Interviewer: The target is a DUF1905 domain-containing protein from an unclassified Modestobacter.

Target sequence: MTTTSQPVDAAFSCVIAKDGAFPTYLELPGSAEVLGTRRAVRVAGTLDGHPFAATLMPSGRGPHWLPLKKALCAQIGKSEAGAPVQVHLAERAG

Starting nanobody: DVQLQASGGGSVQAGGSLRLSCVASQNIDIYDAMGWYRQVPGSQRERVALIFLDDAFYAGSVEGRFTISRDNAKNSIYLQMNNLKPEDSAVYYCRAWNEDAYWGQGTQVTVSS

Here is the predicted structure of the unmutated complex.
Amino acid sequence: MTTTSQPVDAAFSCVIAKDGAFPTYLELPGSAEVLGTRRAVRVAGTLDGHPFAATLMPSGRGPHWLPLKKALCAQIGKSEAGAPVQVHLAERAG
Amino acid sequence: DVQLQASGGGSVQAGGSLRLSCVASQNIDIYDAMGWYRQVPGSQRERVALIFLDDAFYAGSVEGRFTISRDNAKNSIYLQMNNLKPEDSAVYYCRAWNEDAYWGQGTQVTVSS
Repeated sequence: MTTTSQPVDAAFSCVIAKDGAFPTYLELPGSAEVLGTRRAVRVAGTLDGHPFAATLMPSGRGPHWLPLKKALCAQIGKSEAGAPVQVHLAERAG
Repeated sequence: DVQLQASGGGSVQAGGSLRLSCVASQNIDIYDAMGWYRQVPGSQRERVALIFLDDAFYAGSVEGRFTISRDNAKNSIYLQMNNLKPEDSAVYYCRAWNEDAYWGQGTQVTVSS
């Protein structure tokens, strides 16, 4: 009853980026409109079909970022800038 | 500038240390992320270090030398800068964001060889 988890069915075609303080990350185009917020949002879904859960970082004025930590890069077998990643979000909190 | 006030810049010799501070006018738990950026004249601001949740992220050029930290009781974040190099000379800005993004005023760091 008190859960804030909500179903989502949103897909994003992303490429791995590297920029400044992020060694690797994904930018999720249009995510603010899809999620109805520019704030941080806990999500769950898949990256290239591999299950994941993470909190999306706000960019401040646009799409969310998904930092790709070492463990996530290892799960999807990719870490190079420009590599394509298919993101599907199945659930969100908040 | 109403929400963030950065300080702690100055001049040091290469190899030295500085600690930057950024004090928020409100409880910093209202922000989703906070961090430090820097800018040299003629360039865009570059991301140096960020705190998101309990994780810290660093630009490769500063990793191992700089440490970002947060003190919620003082509504502050810090940037401890060790083993400073002349290429670290820049105006440093703190940033915080939630639905909107906010910048602090810059503080100058100058590292002499």

Designer: All the structures and binding effects here are computed predictions, and none is a measurement.

Interviewer: Numbering sequentially along each chain, the first round makes two binder mutations, Y31->T in CDR1 and W97->F in CDR3. Y31 has no steady contact, while W97 rests on target M57, P58 and S59. How does the variant compare with the start?

Designer: It is predicted to bind better, so both mutations carry forward. T31 settles against target A40. F97 keeps P58 and S59 but leaves M57, and binder F52 now reaches P58. Smaller side chains may fit more snugly, though neither mutation is isolated.

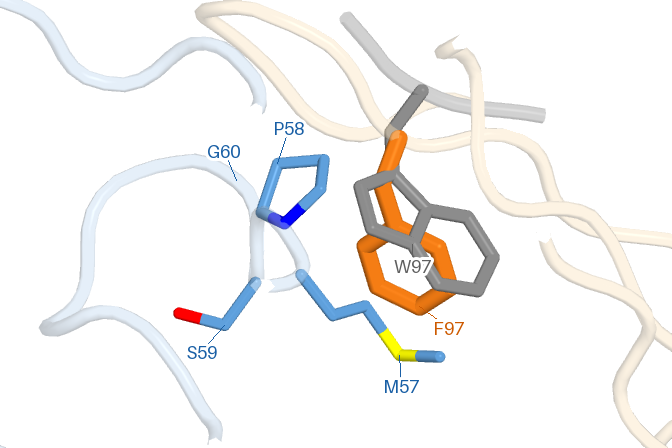
W97->F beside target M57, P58, S59 and G60, with the old side chain gray, the new one orange and target residues blue. In every panel, a dashed line is a polar contact in that particular model; the text goes by what most predictions agree on, which may be fewer bonds.

Interviewer: Next come F52->I and F97->T. In CDR2, F52 covers target A40 and T55 through P58, while F97 meets P58 and S59. Is affinity gained or lost?

Designer: It loses predicted affinity against the best design so far. T97 keeps both partners, but I52 retains only target T55 and M57. Isoleucine probably cannot span the patch as a flat ring does.

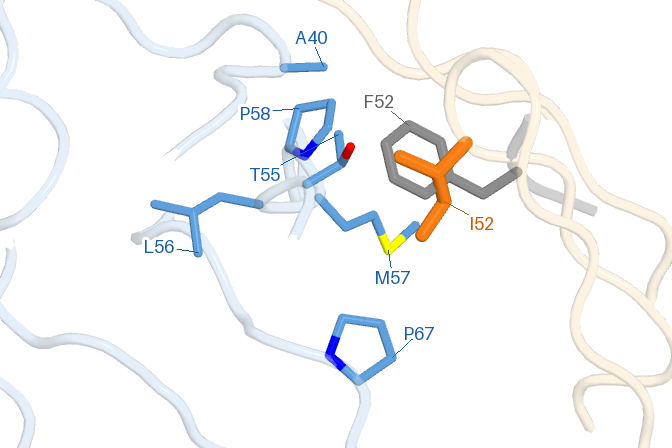
F52->I with target A40, T55 through P58, and P67.

Interviewer: T31 touches target A40, and D100 in CDR3 forms a salt bridge with target R61. What's the outcome of T31->D with D100->G?

Designer: A large predicted reduction, with no reliable bound structure. Glycine cannot form that salt bridge, and aspartate may sit poorly against a nonpolar alanine, but either explanation is an inference.

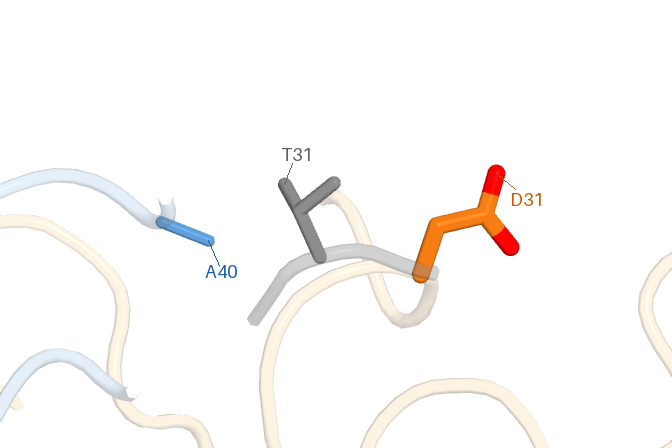
T31->D beside target A40.

Interviewer: How would D55->K and F57->L change the interaction? In CDR2, D55 pairs with target K69, and F57 lies against target F22 and P67.

Designer: They would weaken it greatly, by prediction, leaving its placement uncertain. Lysine would bring like charges together, and leucine gives up an aromatic face. Both could contribute.

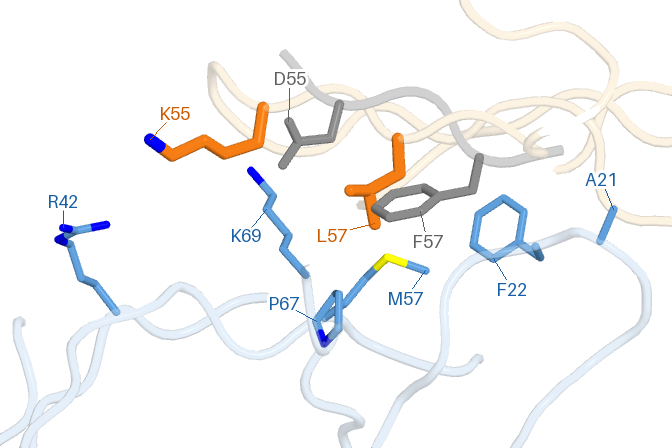
D55->K and F57->L among target A21, F22, R42, M57, P67 and K69.

Interviewer: F52 spans the patch around target M57, and A101 in CDR3 just grazes target G60. Will F52->Y with A101->Y let the binder engage more strongly?

Designer: No, far less strongly in the prediction, and no convincing complex emerges. A hydroxyl at 52 may be hard to bury, or a ring at 101 may crowd the interface.

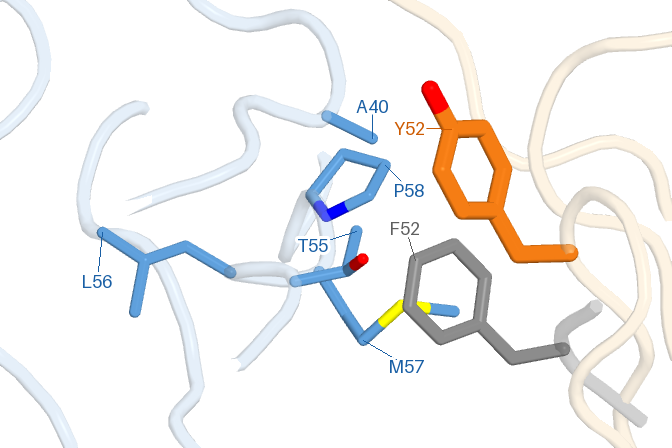
F52->Y against target A40 and T55 through P58.

Interviewer: Now F52->Y, on that same patch, comes with D100->E, at the salt bridge to target R61. Which direction does binding move?

Designer: Sharply downward, as modelled, again without a dependable pose. Glutamate keeps the charge, so suspicion grows around the shared tyrosine, although the longer acid could matter too.

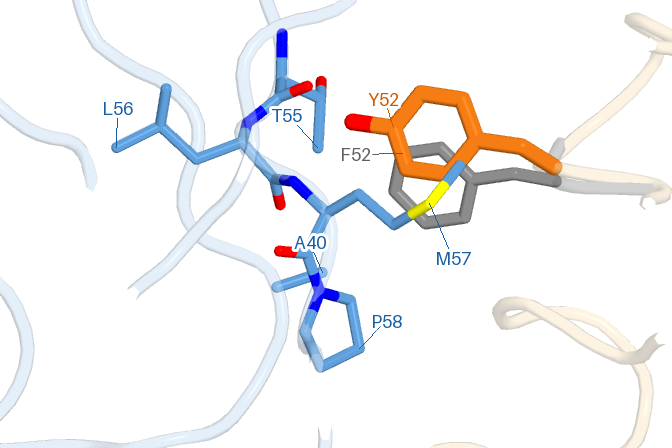
F52->Y laid onto the earlier design's pose, with target A40 and T55 through P58.

Interviewer: F97 leans on target P58 and S59, and its neighbor N98 brushes target R38, P58 and G60. After F97->S and N98->G, how does binding compare?

Designer: It is predicted to be comparable, and the best design so far stays. S97 hydrogen-bonds to the backbone of target P58, while G98 makes only glancing contact. Binder R95 and E99 gain hydrogen bonds, but E99 loses its salt bridge to target R39. These exchanges may cancel, and a ring at 97 seems dispensable.

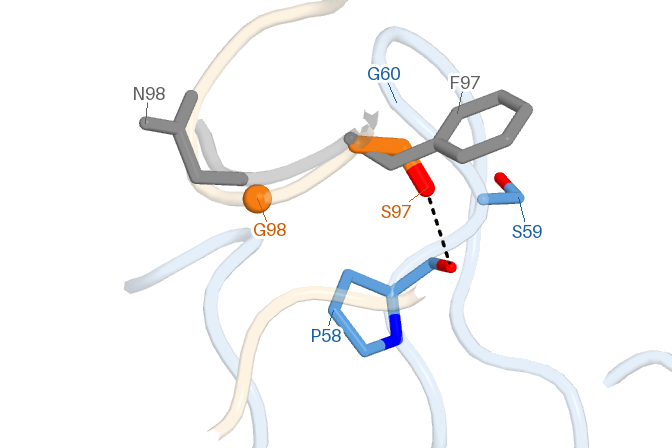
F97->S and N98->G near target P58, S59 and G60.

Interviewer: Does F52->I with E99->H gain or lose affinity? F52 covers target A40 and T55 through P58, and E99 in CDR3 pairs with target R39.

Designer: It loses a great deal of predicted affinity. I52 again reaches only target T55 and M57, and H99 finds no steady partner. Binder D54 gains a salt bridge to target R42, but D55 loses its own to K69. Removing the acid at 99 plausibly compounds the thinner packing.

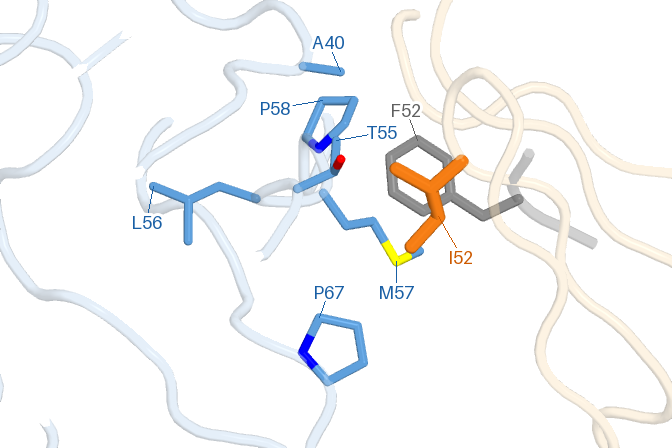
F52->I alongside target A40, T55 through P58, and P67.

Interviewer: A33 in CDR1 touches target M57, and Y58 in CDR2 skims target G20, A21 and P23. What comes of A33->I with Y58->D?

Designer: A large reduction in predicted binding, with no trustworthy placement. Isoleucine may be too bulky beside M57, but the aspartate's effect cannot be separated from it.

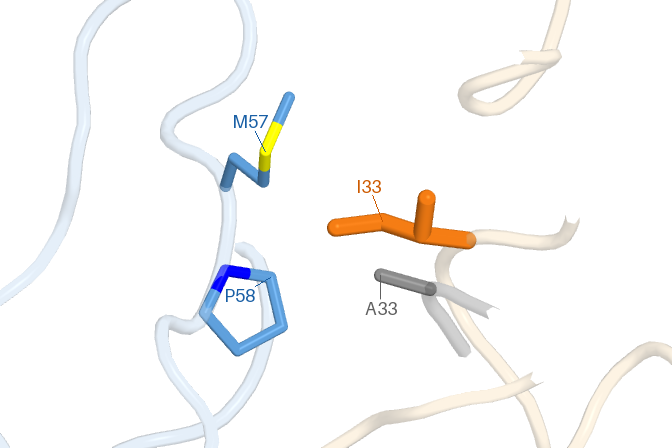
A33->I next to target M57 and P58.

Interviewer: How would F52->Y with F97->Y change things? Both phenylalanines touch target P58, with F52 extending across M57 and F97 toward S59.

Designer: They are expected to weaken binding severely, and the pose is unresolved. Tyrosine at 52 has now fared this way with three different companions, suggesting that this largely nonpolar patch rejects its hydroxyl.

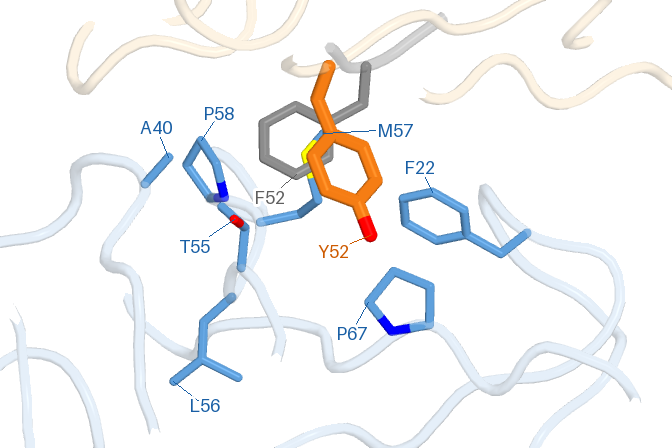
F52->Y amid target F22, A40, T55 through P58, and P67.

Interviewer: Take A33->T and F97->L, where A33 meets target M57 and F97 meets target P58 and S59. Will the binder engage more strongly?

Designer: Yes, the prediction is stronger binding, and this becomes the best design so far, with both mutations kept. T33 holds target M57 and adds a hydrogen bond to the P58 backbone. L97 leaves P58 and lies against S59, G60 and W65. A small hydrogen-bond donor and a flexible hydrophobic side chain seem to suit this loop, though they share the credit.

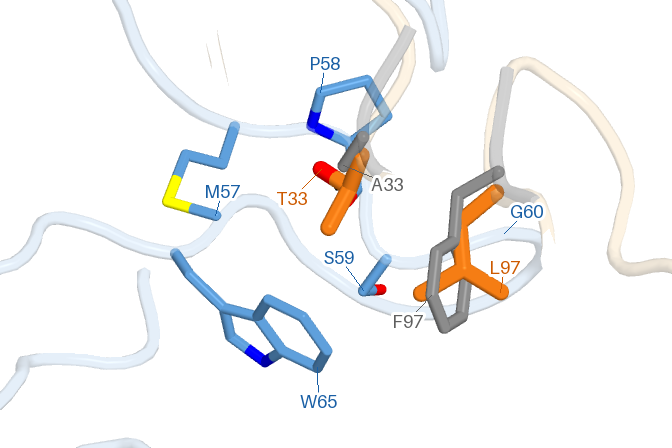
A33->T and F97->L with target M57 through G60 and W65.

Interviewer: F57 now contacts target F22, M57 and P67, and nearby A59 sits against target G20. Which way does binding go with F57->V and A59->Y?

Designer: Steeply downward in the prediction, and the binder shifts position. V57 keeps only target P67, Y59 meets A21 and F22, and binder T33 loses its hydrogen bond. Shrinking one side chain while enlarging another probably unseats the interface.

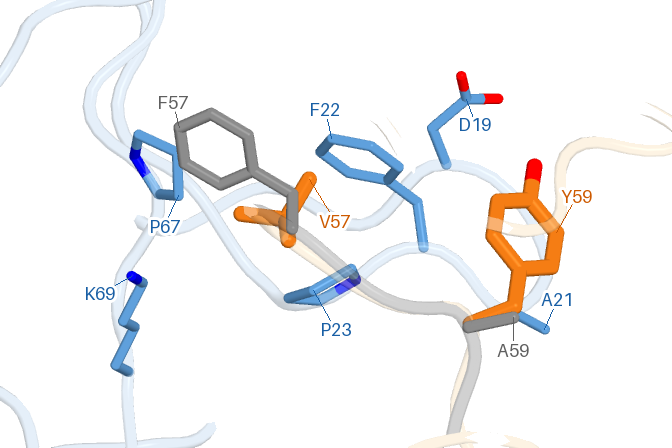
F57->V and A59->Y, with the old binder laid onto the new pose, near target D19, A21, F22, P23, P67 and K69.

Interviewer: T33 touches target M57 and bonds to the P58 backbone, while F57 rests on target F22, M57 and P67. How does T33->W with F57->I compare with the best design so far?

Designer: It is predicted to bind far worse, with no credible docking. Tryptophan likely overfills a small space, and isoleucine lacks the ring's broad surface.

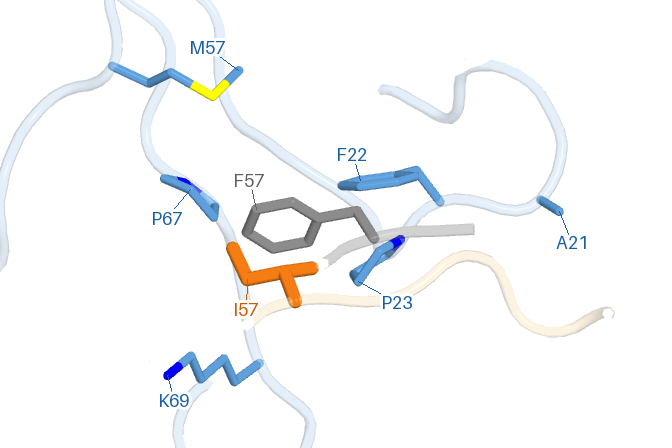
F57->I near target A21, F22, P23, M57, P67 and K69.

Interviewer: T33->M changes that same partner of target M57 and P58, and Y58->W replaces a residue hardly touching target G20 and A21. A gain or a loss?

Designer: A large loss of predicted affinity. M33 reaches target M57 and W65 but lacks the hydrogen bond, and binder framework residue R47 loses contact with W65. W58 remains peripheral. Methionine may be displacing R47 as well as forfeiting a polar anchor.

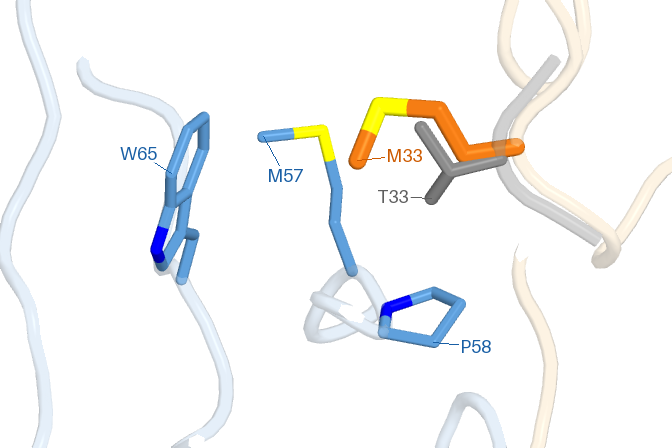
T33->M beside target M57, P58 and W65.

Interviewer: What's the outcome of D55->N with Y58->K? D55 pairs with target K69, and Y58 grazes target G20 and A21.

Designer: A large computed reduction. N55 has no stable contact, K58 only skims target A21 and F22, and binder T33 loses its hydrogen bond. Asparagine is about aspartate's size, so the missing charge is a likely cause, though the added lysine may contribute.

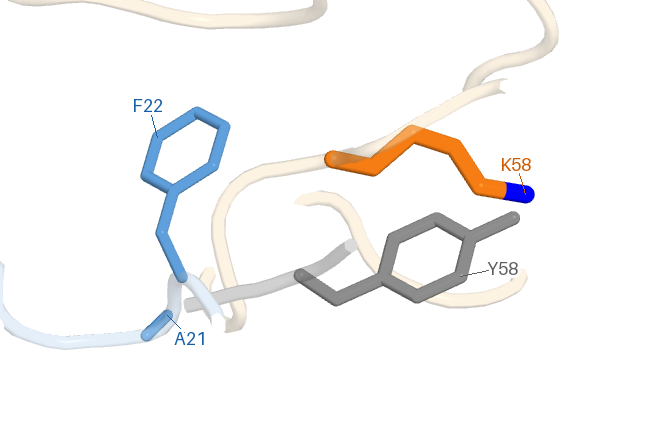
Y58->K near target A21 and F22.

Interviewer: F57 lies on target F22, M57 and P67. E99 pairs with target R39, and its backbone bonds to target R38. How would F57->Y and E99->K affect the interaction?

Designer: They would weaken it greatly, according to the prediction. Y57 preserves the ring's contacts, whereas K99 holds nothing steadily. That points toward the charge reversal beside two target arginines.

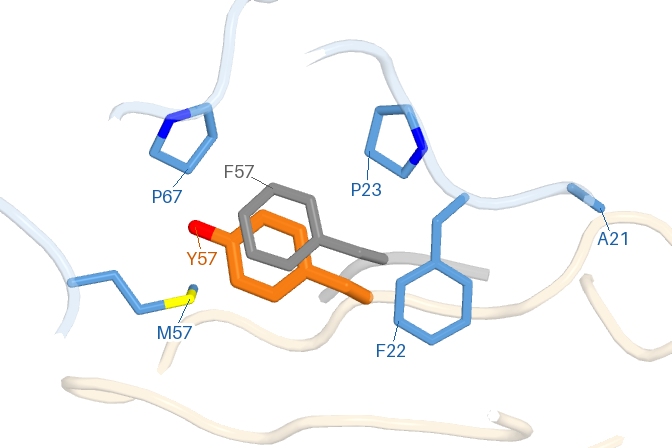
F57->Y with target A21, F22, P23, M57 and P67.

Interviewer: Will L50->I with L97->E engage the target more strongly? L50 in CDR2 touches target F22, and L97 touches target S59, G60 and W65.

Designer: No, much less strongly, as computed. I50 keeps F22, but E97 loses W65, and binder F57 slips off target M57. A carboxylate is probably a poor substitute for leucine beside tryptophan, though branching at 50 could also disturb packing.

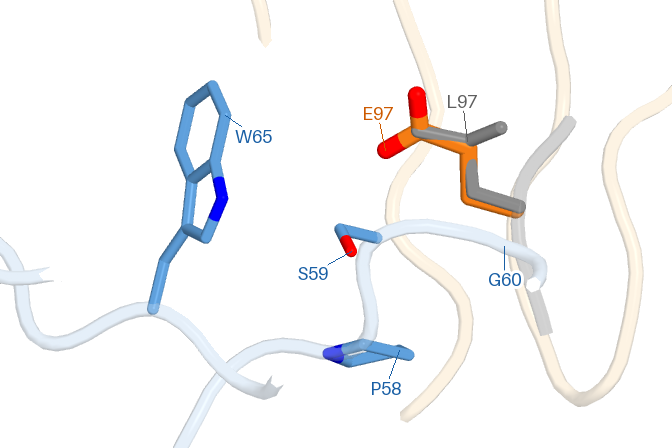
L97->E near target P58, S59, G60 and W65.

Interviewer: D55 bridges to target K69, while N98 lightly brushes target R38, R39, P58 and G60. Where does binding move with D55->L and N98->G?

Designer: Far downward, by prediction. L55 has no lasting contact, G98 stays marginal, and binder E99 loses its salt bridge to target R39. Since N98->G was part of a neutral pair earlier, losing the acid at 55 is the likelier cause.

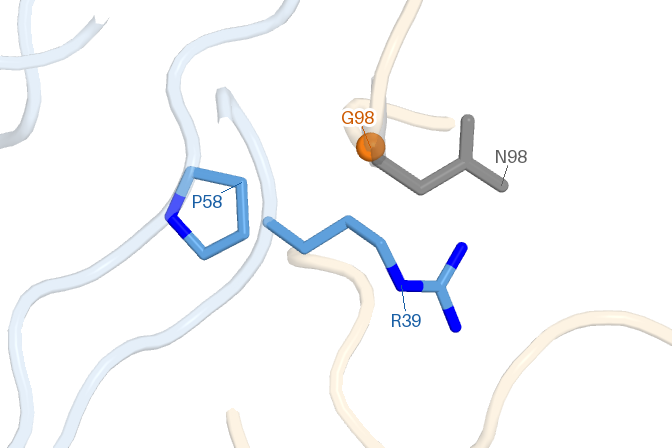
N98->G beside target R39 and P58.

Interviewer: Which design is best overall?

Designer: The one carrying Y31->T, A33->T and W97->L, reached through phenylalanine at 97. It is predicted to bind far better than the start, with a confidently modelled interface.

Final sequence: DVQLQASGGGSVQAGGSLRLSCVASQNIDITDTMGWYRQVPGSQRERVALIFLDDAFYAGSVEGRFTISRDNAKNSIYLQMNNLKPEDSAVYYCRALNEDAYWGQGTQVTVSS

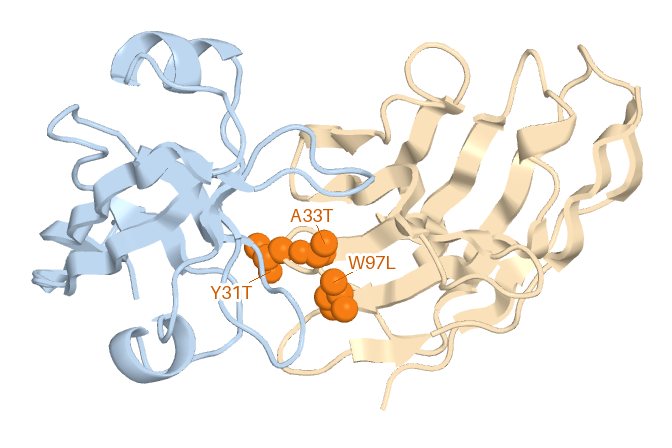
The whole final complex, with the target pale blue, the binder pale orange and side chains that differ from the start as orange spheres.

Interviewer: What does this target want from a binder?

Designer: The predictions favor a hydrophobic center around target M57, with phenylalanine at binder 52 and a ring at 57, flanked by L50 and L53. They favor small threonines at 31 and 33, against target A40 and the P58 backbone, and leucine at 97 reaching target W65.

Around that center, they favor matched charges: binder D32 and E99 with target R39, D55 with K69, D100 with R61, and binder R47 with target D19. Mutations always came in pairs, so individual effects remain inferences, but the predictions argue against tyrosine or isoleucine at 52, bulk at 33, aliphatic residues at 57, an acid at 97, and removing or reversing the charges at 55 and 99.